The nanobody in this study covered a mostly helical surface of its target, a Group-specific protein from the Terrabacteria group. On that surface, aromatic and aliphatic side chains lie beside a run of acidic residues, with several lysines nearby. All structures were computer models, and every effect on binding was predicted from them rather than measured.

Target sequence: MWKQSAAFIVKIKKGAIAMSKSKVMEIESIVENMISFQSMANEYDDTMKTHIDFFSKLAYQFSEYAMKSKSKEDYLCLVKDFVIELNKLNEKADFTLIETDEREQIYLFIENVSKKLGYIFDYDITEEEREW

Starting nanobody sequence: QVQLVESGGGLVQPGGSLRLSCVASGFISNPRRGNWFRQAPGKEREFVAGVYWVFGTTYYADSVKGRFTVSRDDAKNTVYLQMNSLKPEDTGVYYCKRELSSSSDDLWGQGTQVTVSS

Predicted starting complex, target first:
């Protein structure tokens, strides 16, 4: 009984800690990071703002349509198309919009959406199509 | 079963314009792309233009870049093709294709004739 109670308490505490420390990687957080990095590099001009705004639009469209997915296959096709659009956007930005930090944040964002839908993957579902 | 119906074809002089529409008869739950293809007499069907349904970005065959504009209206379940500066070589039957998550579910229209002639 105590072992079961202690294991249950550890699970609850671990879950609560994960929830309280879990960074829900929201689109707005990624956008703020992009603006900060470009500003510190003295690269945040009207053209870069347009790229970041377009990233935001693409990410919101992804989230909206992901919630409408009827199957894991539909969702995977949406992920692939989203990654392809990000390839095009990053190329337009001379490969300076999406670098190591942005890649990690975008990956976490996609993973969070996958988890909300109840989809579990044992591989990086972005890797095959990703050029960033 | 969802059906695609093209309209807006016709006879036009070189340099003229036409606007094609492709309306789907029902809800499409897993859209990927809306595309236009064309087929001239005696030739293979060829890609003309397309749009990523969710994200709205467009892509074109080299032969139509700068002259044709593809778009979609999700609320109306419609794909459009605006064709400007038409040339005789644009003559053919224009087909709408709606690409879905599974290729076995892809939808084709029956086509609309475009004739560019003096």
């Amino acid at each position: 009984m105590w072992k079961q109670s202690a294991a249950f308490i550890v699970k609850i505490k671990k879950g609560a800690i994960a929830m309280s420390k879990s960074k829900v990687m929201e689109i707005e957080s990624i956008v703020e990071n992009m603006i900060s990095f470009q500003s510190m590099a003295n690269e945040y001009d009207d053209t870069m703002k347009t790229h970041i705004d377009f990233f935001s639009k693409l990410a919101y469209q992804f989230s909206e349509y992901a919630m409408k997915s009827k199957s894991k296959e539909d969702y995977l096709c949406l992920v692939k198309d989203f990654v392809i659009e990000l390839n095009k956007l990053n190329e337009k930005a001379d490969f300076t919009l999406i670098e190591t930090d942005e890649r990690e944040q975008i990956y976490l964002f996609i993973e969070n959406v996958s988890k909300k839908l109840g989809y579990i993957f044992d591989y990086d579902i972005t890797e095959e199509e990703r050029e960033w | 079963q969802v059906q695609l119906v093209e309209s807006g074809g016709g006879l036009v002089q070189p340099g003229g314009s036409l606007r094609l529409s492709c309306v789907a008869s029902g809800f499409i739950s897993n859209p990927r792309r809306g595309n236009w293809f064309r087929q001239a007499p005696g030739k293979e069907r060829e890609f003309v233009a397309g749009v990523y349904w969710v994200f709205g970005t467009t892509y074109y065959a080299d032969s139509v870049k700068g002259r044709f504009t593809v778009s979609r209206d999700d609320a109306k379940n419609t794909v459009y093709l605006q064709m400007n500066s038409l040339k005789p070589e644009d003559t053919g039957v224009y087909y709408c294709k709606r690409e879905l998550s599974s290729s076995s579910d892809d939808l084709w229209g029956q086509g609309t004739q475009v004739t560019v002639s003096s």

Residues are numbered sequentially along each chain, not by an antibody scheme. Each variant was compared with the parent, meaning the best design up to that point.

## Variant 1: Ser102Tyr

Ser102Tyr, in CDR3, ranked worse than the parent. Serine had only grazed the target's Glu73, and the tyrosine variant could not be placed with confidence, so the contacts leave the loss unexplained.

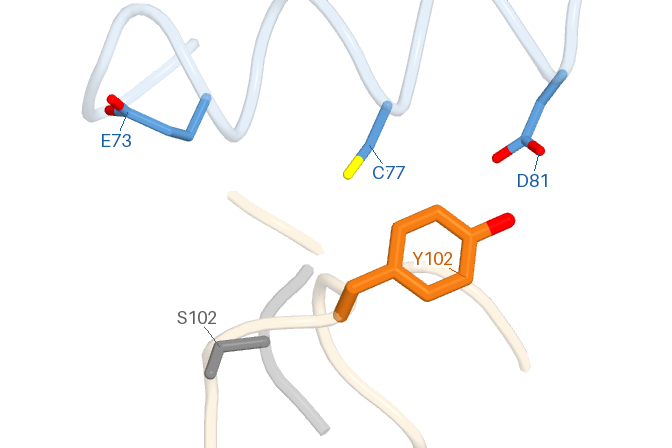
Ser102Tyr near the target's Glu73, Cys77 and Asp81, with the old side chain gray, the new one orange and target residues blue. Here and below, any dashes link polar atoms that lie close in one sampled model; the text goes by what most predictions agree on, which may be fewer bonds.

## Variant 2: Arg32Lys

The CDR1 substitution Arg32Lys also ranked worse. Arginine had rested against the target's Cys77 and formed a salt bridge with Asp81. Lysine gave no reliable pose despite keeping the charge, suggesting that arginine's reach or its flat guanidinium group mattered.

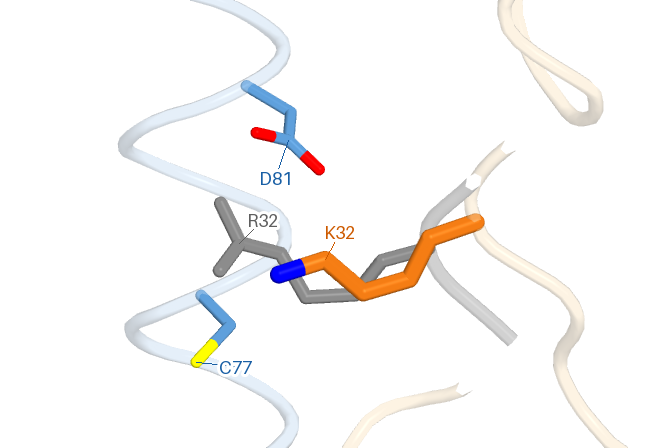
Arg32Lys with the target's Cys77 and Asp81.

## Variant 3: Phe55Lys

With Phe55Lys in CDR2, the design ranked worse. The ring had nestled among the target's Leu58, Gln61, Phe62, Leu78, Asp81, Phe82 and Glu85. The variant's pose was uncertain, but a flexible, charged chain probably suited this largely hydrophobic pocket poorly.

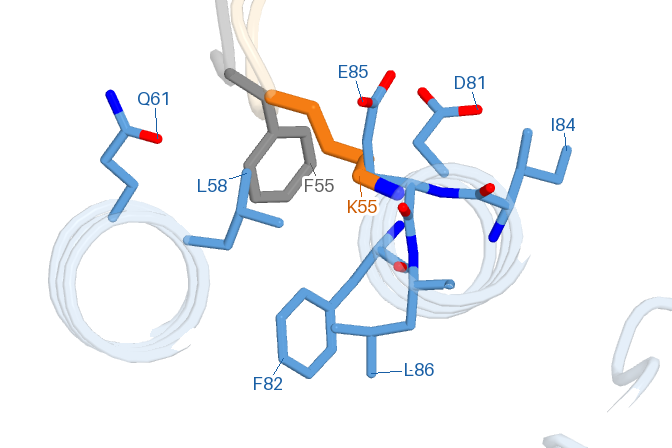
Phe55Lys overlaid on the parent's pose, near the target's Leu58, Gln61, Asp81, Phe82 and Glu85.

## Variant 4: Ser101His

Ser101His, in CDR3, ranked worse. Serine had lain against the target's Asp74 and hydrogen-bonded to it. No dependable pose emerged to show what histidine did instead.

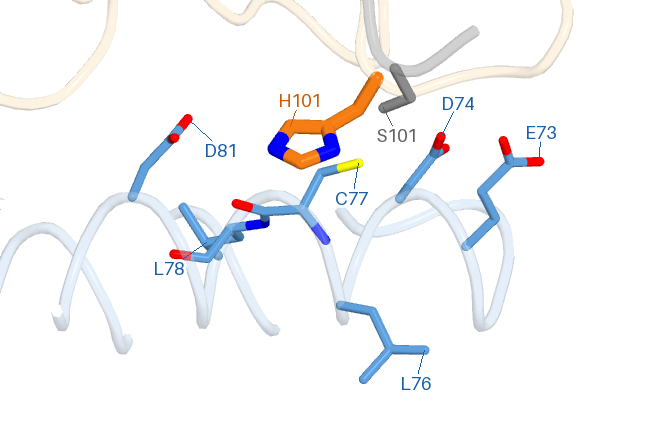
Ser101His overlaid on the parent's pose, near the target's Asp74, Cys77 and Leu78.

## Variant 5: Phe55Trp

A worse ranking followed Phe55Trp. Tryptophan kept the aromatic character, yet the model could not settle on a pose. The pocket around the target's Leu58, Phe62 and Phe82 may have been too tight for the larger indole.

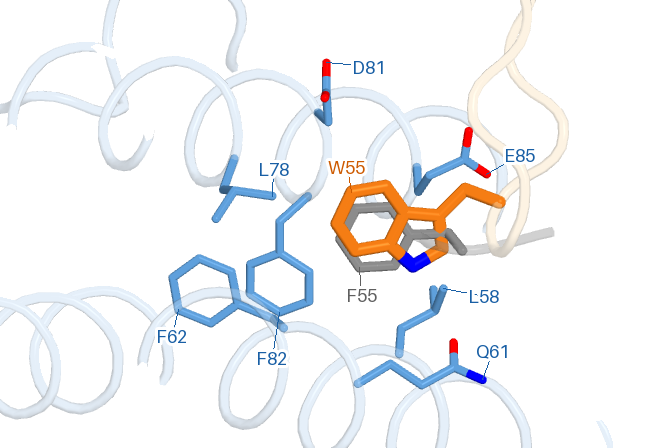
Phe55Trp with the target's Leu58, Phe62, Leu78 and Phe82.

## Variant 6: Ser101Thr

Ser101Thr ranked about level with the parent and was not kept. Threonine's hydroxyl preserved the hydrogen bond to the target's Asp74, while its packing shifted from Asp74 to Cys77, apparently an even trade.

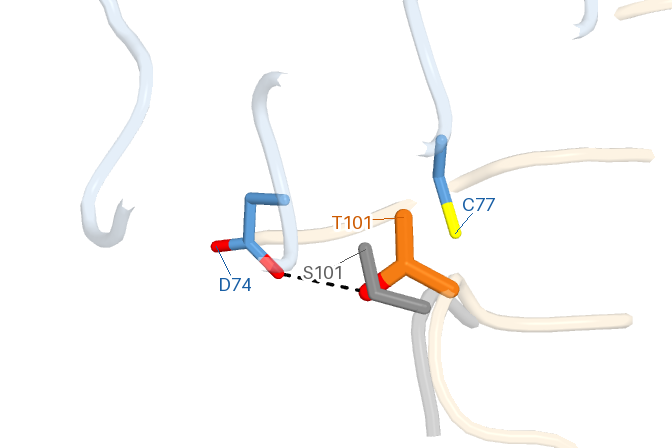
Ser101Thr with the target's Asp74 and Cys77.

## Variant 7: Val54Ser

In CDR2, Val54Ser ranked worse. Valine had packed against the target's Gln61, Tyr65 and Leu78, and its backbone had hydrogen-bonded to Gln61. The variant lacked a trustworthy pose, but a small polar side chain would be expected to cover that nonpolar surface less well.

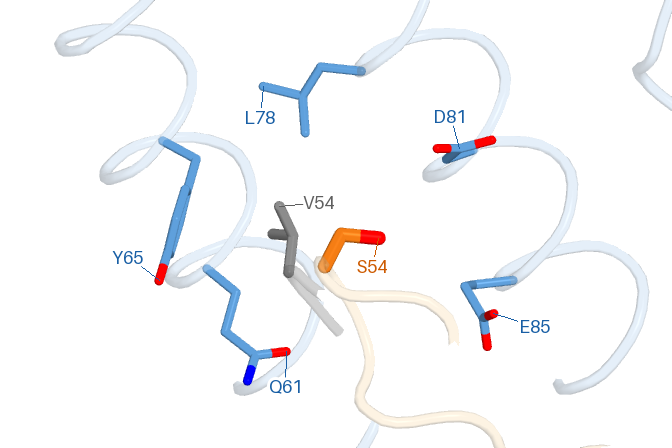
Val54Ser overlaid on the parent's pose, near the target's Gln61, Tyr65 and Leu78.

## Variant 8: Arg32His

Arg32His ranked worse than the parent. Its placement was unresolved, but histidine, being shorter and mostly neutral, was unlikely to reproduce arginine's salt bridge with the target's Asp81.

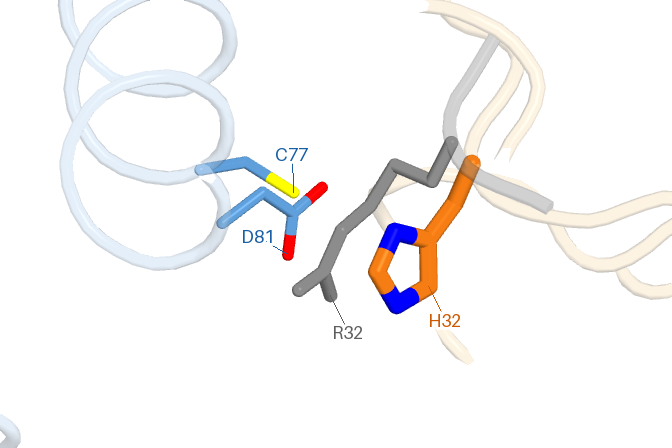
Arg32His with the target's Cys77 and Asp81.

## Variant 9: Arg32Tyr

The Arg32Tyr variant ranked worse too, again without a convincing pose. Tyrosine offers bulk and a hydroxyl, but no positive charge to pair with the target's Asp81.

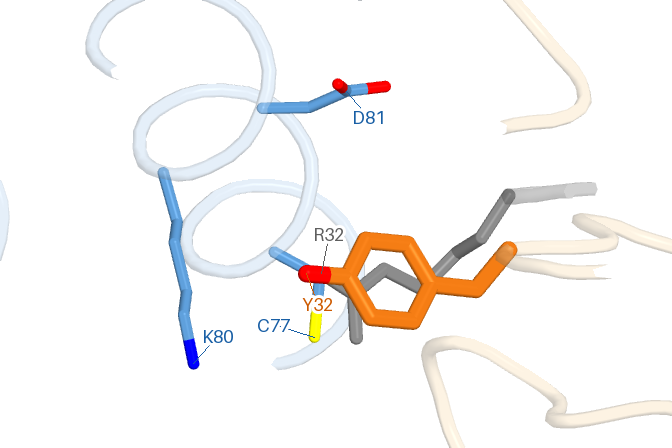
Arg32Tyr with the target's Cys77, Lys80 and Asp81.

## Variant 10: Asn30Gly

Asn30Gly, in CDR1, ranked worse. Asparagine had merely brushed the target's Asp74, and the variant's pose was unreliable, so contacts do not account for the result. Glycine may have loosened the loop.

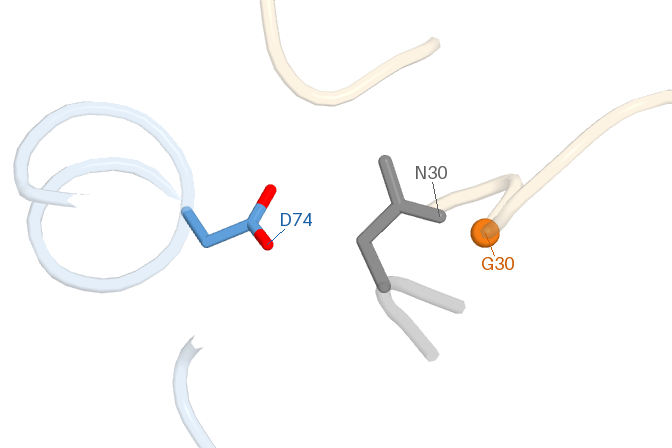
Asn30Gly with the target's Asp74.

## Variant 11: Ser101Phe

Ser101Phe ranked better and became the parent. Serine's hydrogen bond to the target's Asp74 disappeared, but the ring spread across Tyr65, Asp74, Cys77 and Leu78. A large nonpolar face probably suited this patch better than a hydroxyl or histidine's polar ring.

Other contacts moved as well. The binder's Arg33 gained a salt bridge with the target's Asp81, Tyr52 reached Glu85, and the Ser102 backbone hydrogen-bonded to Asp74, while Val54 lost its backbone bond to Gln61. The benefit may therefore have extended beyond the ring's own contacts.

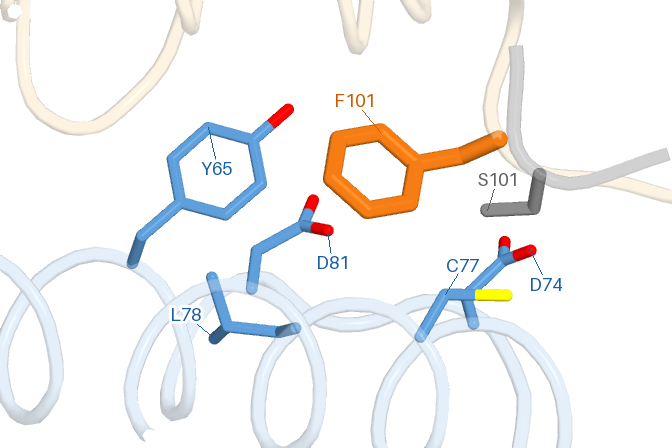
Ser101Phe with the target's Tyr65, Asp74, Cys77 and Leu78.

## Variant 12: Tyr52Asn

The CDR2 substitution Tyr52Asn ranked far better and was carried forward alongside Ser101Phe. Tyrosine had leaned on the target's Asp81 and Glu85, whereas asparagine hydrogen-bonded to Asp81. Carboxylates are costly to shield from water without a polar partner, which may explain the advantage of a compact amide.

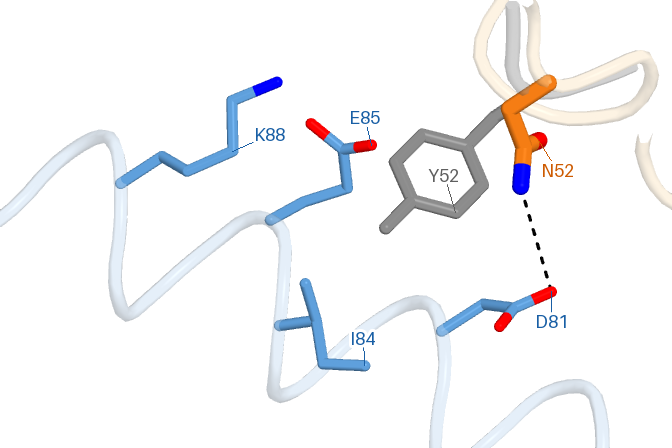
Tyr52Asn with the target's Asp81 and Glu85.

## Variant 13: Arg32His

Tested on the new parent, Arg32His ranked far worse. Histidine still touched the target's Cys77, but a hydrogen bond replaced the salt bridge to Asp81, and the binder's Phe101 lost contact with Cys77. Arginine had sat close to the like charge of the target's Lys80, yet its salt bridge seemed to outweigh that repulsion.

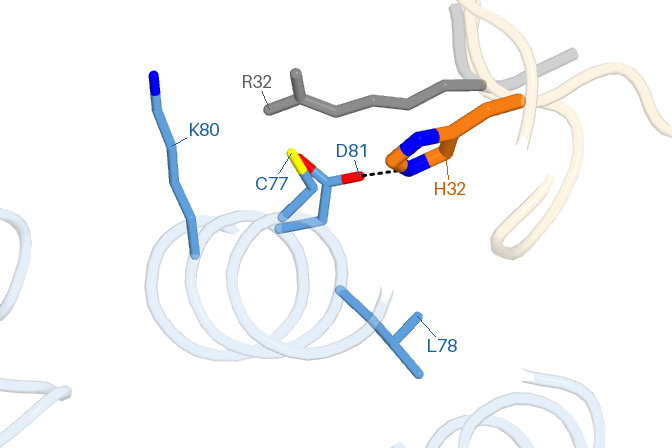
Arg32His with the target's Cys77, Lys80 and Asp81.

## Variant 14: Phe101Gly

Phe101Gly left the design ranking far worse. The ring had covered the target's Asp74, Cys77 and Leu78, while glycine scarcely reached Asp74. The binder's Arg32 switched its salt bridge from Asp81 to the target's Asp74, and Ser102 lost its hydrogen bonds there, though Asn30 gained one. The ring thus appeared to help position its neighbors.

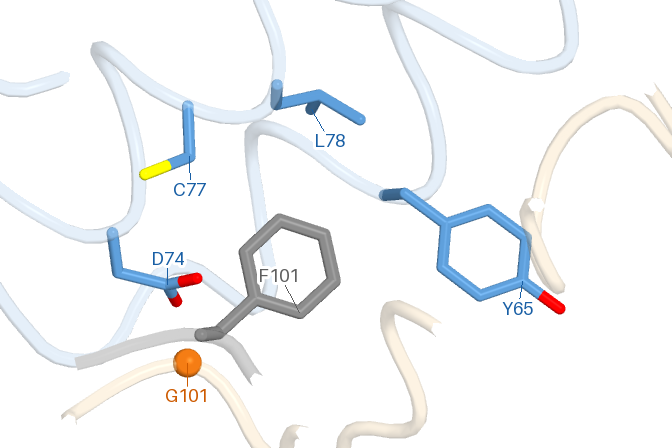
Phe101Gly with the target's Tyr65, Asp74, Cys77 and Leu78.

## Variant 15: Asn52Leu

Asn52Leu ranked far worse. Leucine packed against the target's Glu85 but gave up the hydrogen bond to Asp81, and the return of the backbone bond from the binder's Val54 to Gln61 did not compensate. Leucine and asparagine are similar in size, so the amide's polarity was probably what counted.

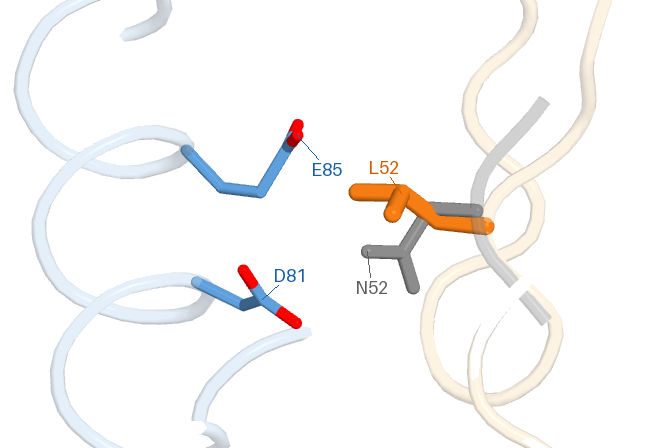
Asn52Leu with the target's Asp81 and Glu85.

## Variant 16: Phe55Arg

With Phe55Arg, the ranking was far worse, and no credible pose was found. As with lysine, the target's nearby Asp81 and Glu85 apparently could not make up for removing the ring from among Leu58, Phe62, Leu78 and Phe82.

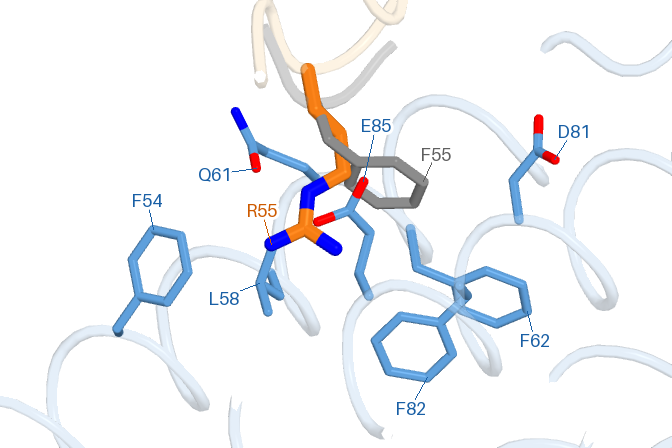
Phe55Arg overlaid on the parent's pose, near the target's Leu58, Phe62, Asp81, Phe82 and Glu85.

## Variant 17: Tyr59Leu

Tyr59Leu, in CDR2, ranked better and joined the parent. Tyrosine had hydrogen-bonded to the target's Glu85 and packed against Lys88, whereas leucine hardly met Lys88. The binder's Phe101 also drew away from Cys77 and Leu78, and Arg33 came near the like-charged Lys80. These changes look unfavorable and do not explain the improvement.

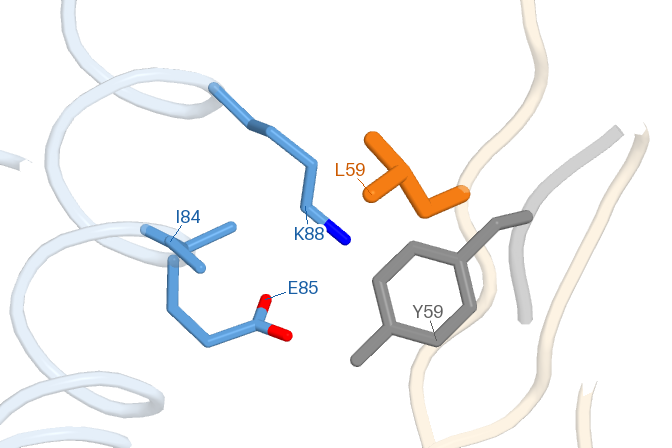
Tyr59Leu with the target's Ile84, Glu85 and Lys88.

## Variant 18: Phe101Thr

Phe101Thr ranked far worse. The ring had still packed against the target's Asp74, which threonine only skimmed. The binder's Arg32 and Arg33 moved away from the target's Lys80, but any relief was insufficient. As with glycine, a small residue seemed unable to support this part of the interface.

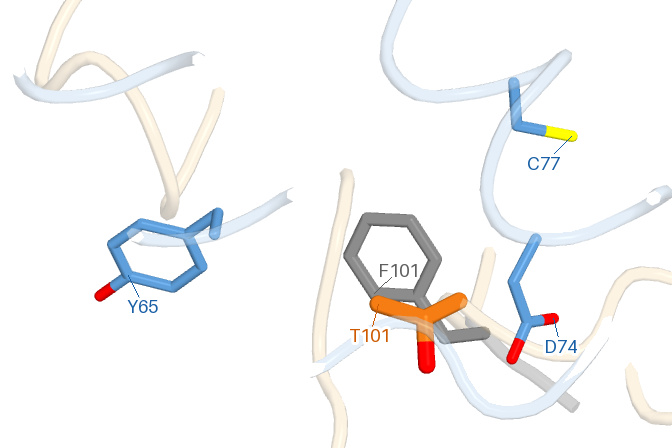
Phe101Thr with the target's Tyr65, Asp74 and Cys77.

## What the predictions favor

The best design, Tyr52Asn/Tyr59Leu/Ser101Phe, ranked far better than the starting nanobody, and its interface was predicted with moderate confidence.

Final sequence: QVQLVESGGGLVQPGGSLRLSCVASGFISNPRRGNWFRQAPGKEREFVAGVNWVFGTTLYADSVKGRFTVSRDDAKNTVYLQMNSLKPEDTGVYYCKRELFSSSDDLWGQGTQVTVSS

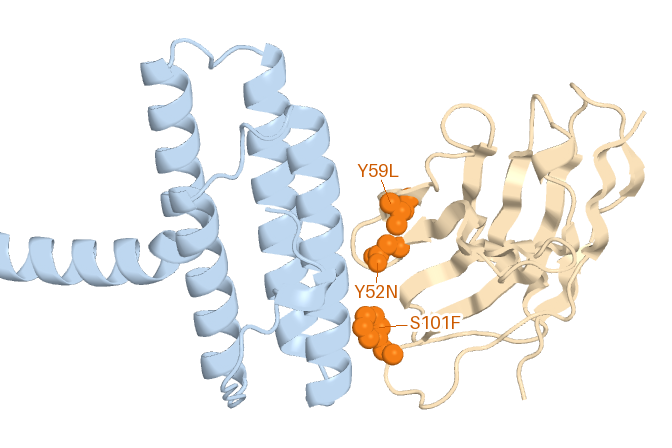
The final complex, with the target pale blue, the binder pale orange and the substituted side chains as orange spheres.

The predictions favored nonpolar side chains on the target's hydrophobic surface. The binder's Phe55 filled the pocket lined by Leu58, Phe62, Leu78 and Phe82, and Val54 covered Tyr65 and Leu78 beside it. Phenylalanine was also preferred at binder position 101, although it finally packed only against the target's Asp74.

The target's acidic residues called for well-placed polar partners. Asp81 received salt bridges from the binder's Arg32 and Arg33 and a hydrogen bond from Asn52. Asp74 hydrogen-bonded to the binder's Ser102, and Glu85 to Thr57, while the target's Lys88 bonded to the backbone of the binder's Thr58. The roles of Arg33, Thr57 and Thr58 were not tested by substitution. Leucine was preferred to tyrosine at binder position 59, for unclear reasons.

On the binder, the predictions argued against positive charge or a larger ring at 55, serine at 54, tyrosine or leucine at 52, and small residues or histidine at 101. They also disfavored glycine at 30, tyrosine at 102, and every tested replacement for Arg32, even lysine.